A histidine on a strand, two places along from a threonine, is the landmark of this site on the RNA 2',3'-cyclic phosphodiesterase of a Paracoccaceae bacterium. Phenylalanines, arginines and glycine-containing loops surround it.

Target sequence: MRCFLAIALADETRAALERLQADLPLGREVPAENLHLTLAFLDDRSVAELEALHDGLEALRLPAPRIEFAGLGVFGGKRPSSLHAAVAASAELRALHARIRGLAAVAGFALPRERFHPHVTLARFSGGLTTQDEMRLARYLGRFGSASVPGFTASAVTLFRSTLGRGAPVYDPLSDYPFGPAATDGA

The starting minibinder, 67 residues in three helices: QRERLSPDEVDAYWDQIAEYIVTHADDDDEEVEELYEEAYRLKDNKDSVTLEDFEEVQQKARDLFSQ

A model of the two together, with the target as the first chain:
Amino acid sequence: MRCFLAIALADETRAALERLQADLPLGREVPAENLHLTLAFLDDRSVAELEALHDGLEALRLPAPRIEFAGLGVFGGKRPSSLHAAVAASAELRALHARIRGLAAVAGFALPRERFHPHVTLARFSGGLTTQDEMRLARYLGRFGSASVPGFTASAVTLFRSTLGRGAPVYDPLSDYPFGPAATDGA
Amino acid sequence: QRERLSPDEVDAYWDQIAEYIVTHADDDDEEVEELYEEAYRLKDNKDSVTLEDFEEVQQKARDLFSQ
Repeated sequence: MRCFLAIALADETRAALERLQADLPLGREVPAENLHLTLAFLDDRSVAELEALHDGLEALRLPAPRIEFAGLGVFGGKRPSSLHAAVAASAELRALHARIRGLAAVAGFALPRERFHPHVTLARFSGGLTTQDEMRLARYLGRFGSASVPGFTASAVTLFRSTLGRGAPVYDPLSDYPFGPAATDGA
Repeated sequence: QRERLSPDEVDAYWDQIAEYIVTHADDDDEEVEELYEEAYRLKDNKDSVTLEDFEEVQQKARDLFSQ
């Protein structure tokens, strides 16, 4: 079963991103229901492997992180492969990412090293871009690259199963792992 | 498995590989460019693309980023 861990988007954030997608004149848009912030790819795993990870995630007691956006960007180096909304790699989000990778290692997952570039993928550019497409993308980024996207406080880490679908992957939530109580300062 | 992927399934697997590469790589790595090119070839050039074809590319990516 192919799985990943992610943070689901708040409704206001999803709506704002969907408006940015509507203005993009190229590429294949990620369906709004599939927009998410990936924390870890787990690959194909048995139920037993996932149960070991589940036990660690149920014990997770980090404060709910704030998710803040930092404009639009492009990945893919020499050949742009995707457009994304960048997420600020705050100390809270880095700590969450590191904790999740530690839990996966204890559960027996051999996840590769990574550079954590938190983001929400908005569109993919399959087949490469012509020079004209690159100019359209540059104009789009000139107009919208600094657009304000509402941030949100994440409610949970969600384990998703990813299966092939008819126009996009189908993401089935298998379990939610709520964050610990926010510090209220009982003051 | 020899089951052919539909065009929509090919897109889904391509997306997954691209996201995996972005997560683990620097933008200007030549070996990363080869992975993208291999994934593009599967998407663009086969009458029949199977899950095994994409799993080979995914495994090359794992091998590259585990070093």

Binder helix 1 makes most of the interface, with its E19 reaching that histidine, H119, and the target's T121 and R124. Helix 2 lies along the target loop from G76 to R79. All structures here are models, and the effects on binding are predictions from scoring them, not measurements.

## Mutant 1

E9K+E33R+F65K is inferior to the starting design by the score. Binder E9 originally rests on target L164, E33 pairs with target K78, and F65 grazes target P112 and R113. The mutant cannot be placed reliably, but adding positive charge against so basic a surface is a plausible liability.

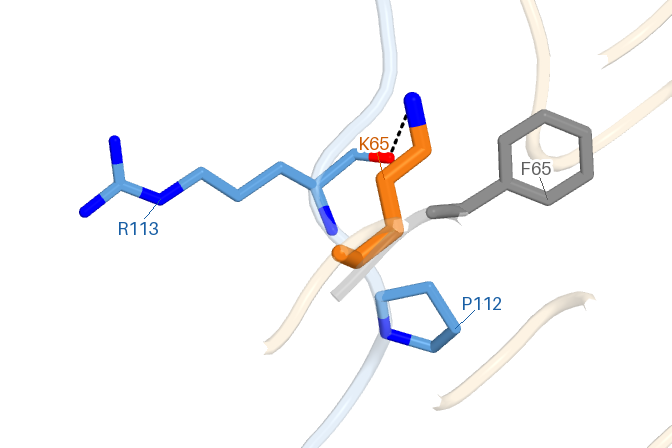
F65K near target P112 and R113, with the old side chain gray, the new one orange and target residues blue. Throughout, dashed lines are the polar contacts of just the one model drawn; only those that persist from model to model count as bonds in the text.

## Mutant 2

D8E leaves predicted binding about the same. The longer acid keeps its contact with target R166 and gives up G167. The starting sequence remains the working design.

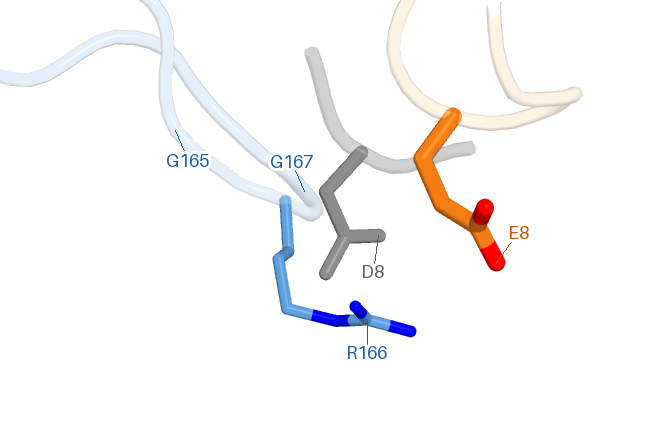
D8E beside target G165, R166 and G167.

## Mutant 3

Q16E also scores level and is not kept. Simple packing against target R2 becomes a salt bridge, but binder D11 loses its bridge to target R28, so the two changes may cancel.

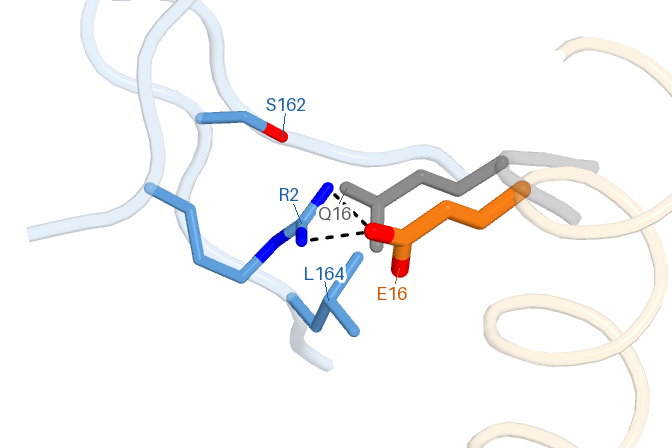
Q16E with target R2, S162 and L164.

## Mutant 4

Y20V+T23S+E33D is predicted to weaken binding. All three side chains shrink, where the originals touch target P112, F41 and K78, respectively. Lost reach is a reasonable guess, though there is no dependable pose to check it against.

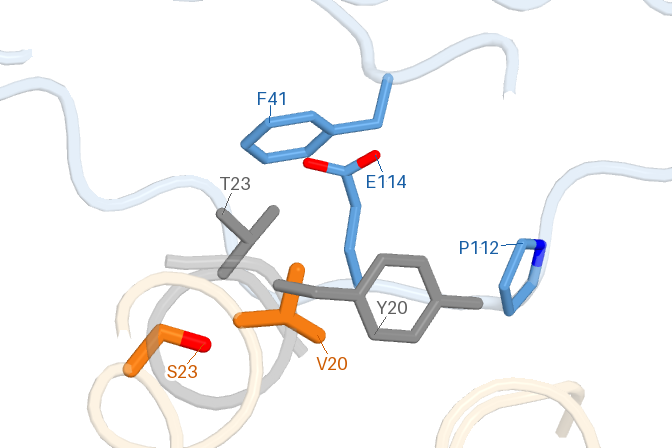
T23S and Y20V laid onto the earlier pose, near target F41, P112 and E114.

## Mutant 5

L5W+D27N+S66L brings a predicted loss. Binder D27 originally lies against target G77, while S66 only brushes target P112 and L5 has no consistent partner. The mutant's placement is uncertain, and these sparse contacts do not explain the result.

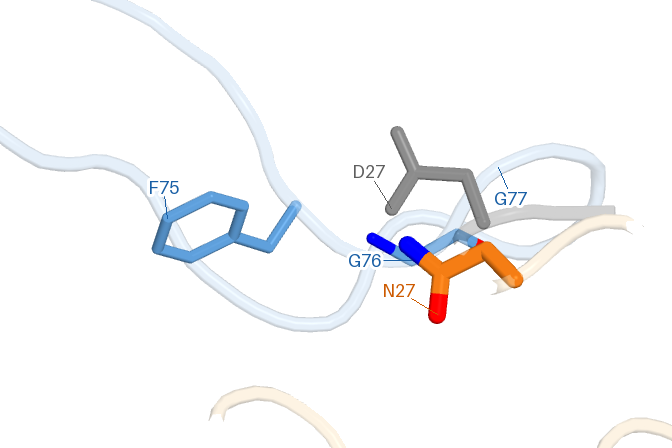
D27N beside target F75, G76 and G77.

## Mutant 6

With V22L+D27S the score hardly moves, and the working design stands. The leucine extends from target F75 to G76, whereas the serine lets go of target G77. Binder Y36 and Y40 gain hydrogen bonds to the target backbone, perhaps offset by E33 losing target K78.

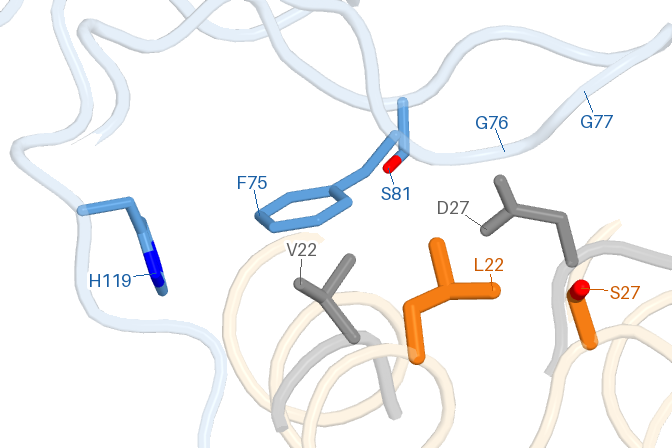
V22L and D27S with target F75, G76, G77, S81 and H119.

## Mutant 7

W14F+V22A is superior by the score and becomes the working design. Both smaller side chains keep their target partners, S81 and F75. Binder A12 now meets target L164, and T23 makes a main-chain hydrogen bond with target H117, although D11 leaves target R28. Less bulk may let helix 1 seat better, but neither substitution can be credited alone.

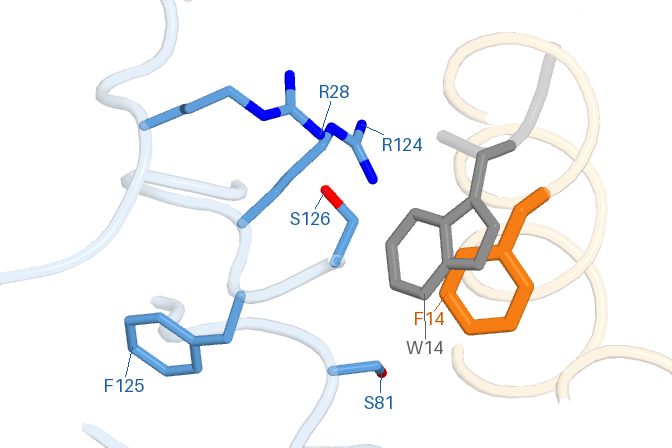
W14F among target R28, S81, R124, F125 and S126.

## Mutant 8

E33Q gives a large predicted gain and is carried forward. In the working design, the glutamate touches target G77 and K78 and hydrogen-bonds to the K78 backbone, without a salt bridge. Glutamine bonds to the backbones of both G76 and K78. An amide can donate as well as accept hydrogen bonds, which probably suits this exposed main chain. Binder D15 also gains a salt bridge to target R124.

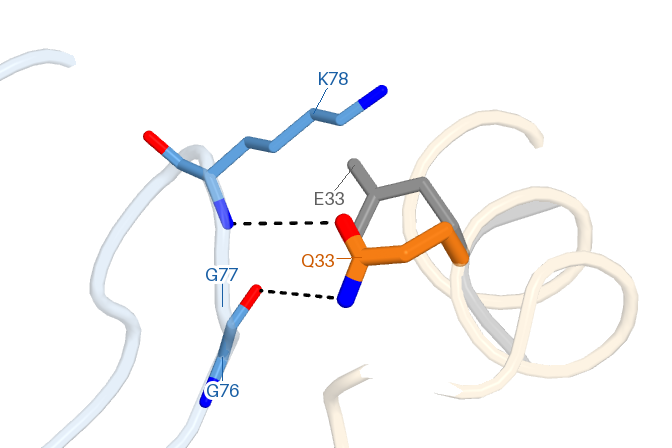
E33Q against target G76, G77 and K78.

## Mutant 9

A18H+E19F is far inferior by the score. Binder E19 normally lies on target F41, hydrogen-bonds to H119 and T121, and pairs with R124. Phenylalanine cannot supply those polar interactions, and histidine may crowd the space near target S81. With no trustworthy pose, both explanations remain inferences.

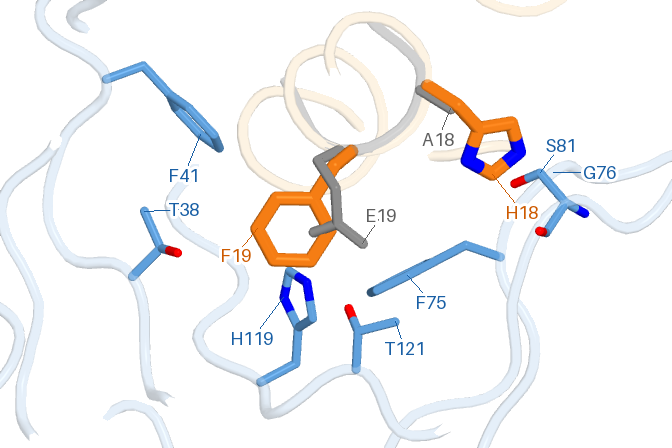
E19F and A18H laid onto the earlier pose, near target F41, F75, S81, H119 and T121.

## Mutant 10

A large predicted loss follows from D15E+E19A. The binder adopts a different pose, with A19 against target F75 and H117. Its E15 reaches target T121 and R124 but lacks the aspartate's bridge to R28. The longer acid seems to fill in partly for the missing E19, at the cost of shifting the helix.

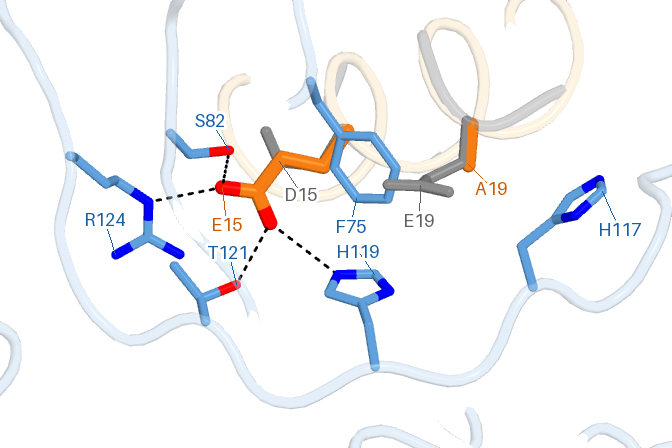
D15E and E19A near target F75, H117, T121 and R124, with the old binder laid onto the new pose.

## Mutant 11

F14R+Q67E is predicted to weaken binding greatly. A ring resting on target S81 gives way to an arginine that bonds to the target's F125 backbone but sits close to its R28. The binder's terminal E67 meets target R113, and D15 loses its bridge to target R124. Repulsion at position 14 is the likelier cause, though it is not isolated.

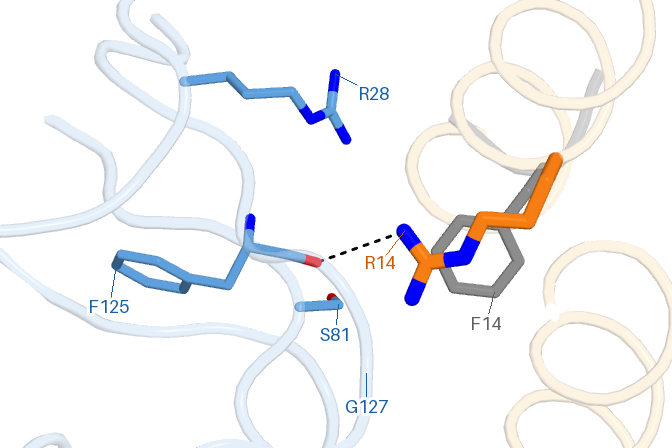
F14R with target R28, S81, F125 and G127.

## Mutant 12

Q16E+E19D+K43V is predicted to strengthen binding, and all three substitutions join the working design. Binder E16 forms a salt bridge with target R2. The shorter D19 keeps target F41 and R124 while giving up the hydrogen bonds to H119 and T121. Valine settles against target S126 and removes a positive charge near target R28. That relief may matter, given that Q16E alone was neutral in the starting design, but the contributions cannot be separated.

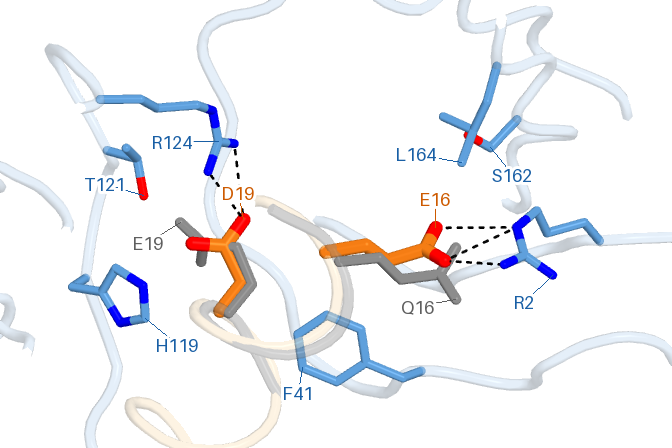
E19D and Q16E with target R2, F41, H119, T121, R124 and L164.

## Mutant 13

By the score, Y13N+D19N+D27Y is far inferior. Binder position 13 loses target L164, and the neutral N19 cannot form the salt bridge with target R124. The new Y27 spreads over target F75, G76 and G77, apparently without making up the difference.

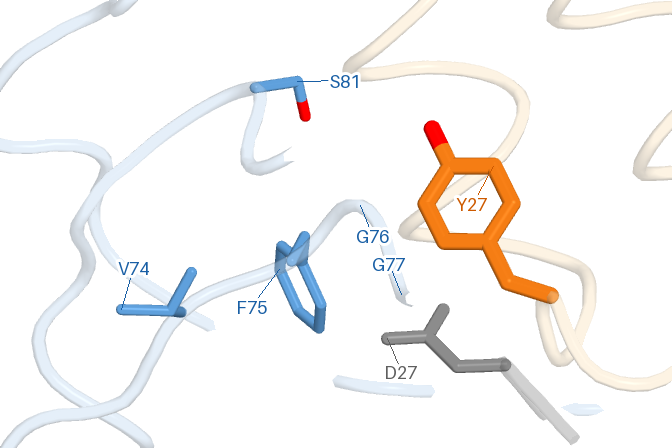
D27Y beside target V74, F75, G76, G77 and S81.

## Mutant 14

D11E+Y36Q+V43N produces a large predicted loss. The local contacts give little reason for it: E11 gains a bridge to target R28, Q36 still touches target G76, and N43 bonds to the target's S126 backbone. The cost may lie farther away, where binder D8, E9 and A12 lose contacts with the target loop from L164 to G167.

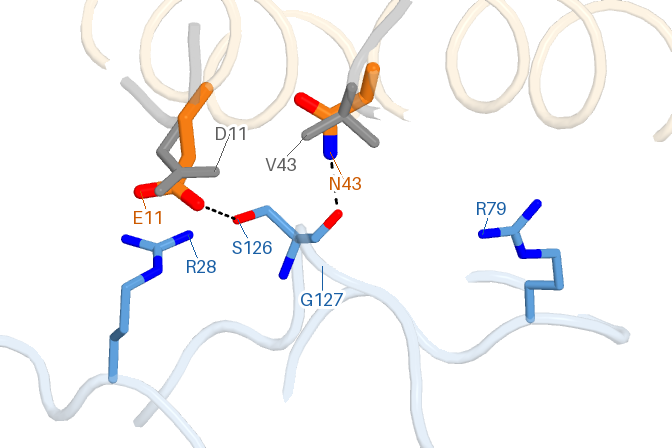
D11E and V43N near target R28, R79, S126 and G127.

## Mutant 15

E16W+R62Q makes no appreciable difference to the score and is set aside. Tryptophan trades the salt bridge with target R2 for broad packing over R2, F4, F41 and D43. Binder Q62 holds target D43 by a hydrogen bond in place of a salt bridge. Added packing may balance the lost charge pairs.

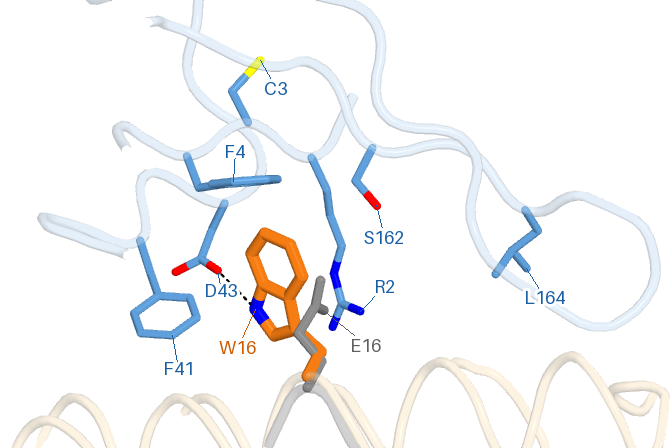
E16W among target R2, F4, F41, D43 and L164.

## Mutant 16

E37D is neutral by the score, so the working design is unchanged. Neither acid engages the target consistently, which fits the indifference to length.

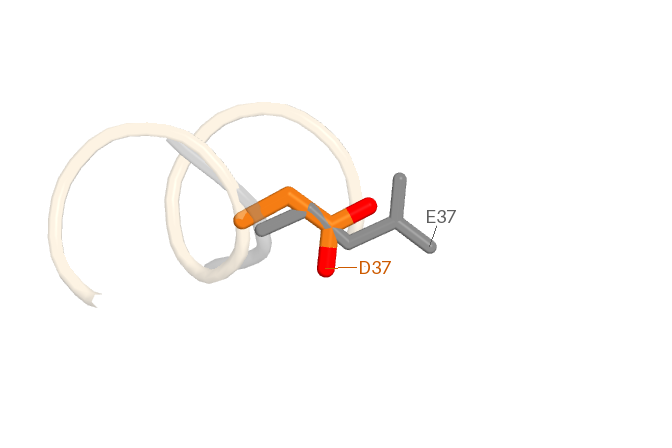
E37D, with no target residue close enough to draw.

## Mutant 17

For D8E+D15E the result is a predicted loss. Binder E15 keeps both bridges, to target R28 and R124, and adds a hydrogen bond to S126. However, E8 loses target R166 and the backbone bond to G167, and binder D11 slips off target R28. Those losses may outweigh the new bond, although D8E alone was neutral in the starting design.

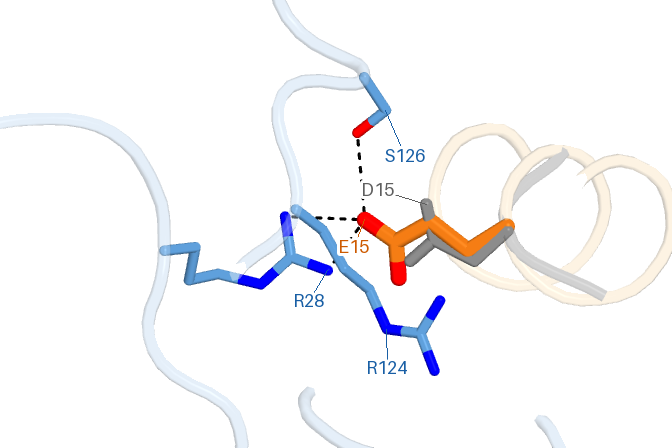
D15E with target R28, R124 and S126.

## What the predictions favor

The best design is mutant 12, which carries W14F+Q16E+E19D+V22A+E33Q+K43V relative to the start. It is far superior to the start by the score, and its interface is modelled with confidence.

Final sequence: QRERLSPDEVDAYFDEIADYIATHADDDDEEVQELYEEAYRLVDNKDSVTLEDFEEVQQKARDLFSQ

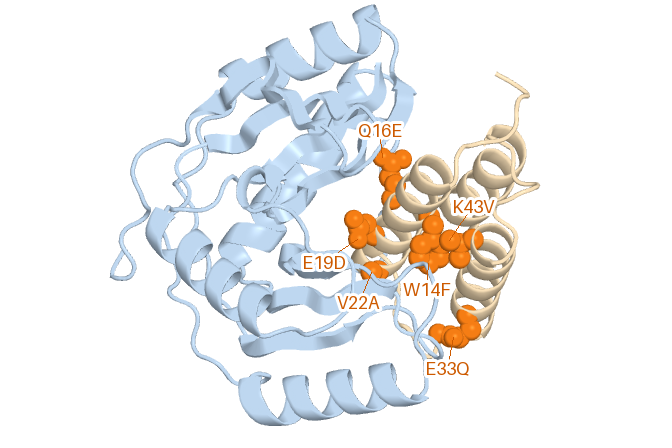
The whole final complex, with the target pale blue, the binder pale orange and side chains that differ from the start as orange spheres.

The predictions favor an acidic face on binder helix 1, with D15, E16 and D19 meeting the target's R28, R2 and R124. Position 19 accepts either acid, and every mutant without one there fares far worse, though each also carries other substitutions. Aspartate is the safer choice at 15, while 16 is more permissive.

Around those acids, the favored binder has Y13 on target L164, F14 on target S81, a small A22 on target F75, and Y20 and T23 on target F41. On helix 2, a neutral amide at 33 facing the target's loop backbone is the only substitution to give a predicted gain alone, and a small hydrophobic residue at 43 appears to suit target S126.

The changes to avoid, judging from combined substitutions, are adding positive charge near the target's arginines and lysine, removing the acid at binder position 19, and loosening the contacts with the target loop from L164 to G167.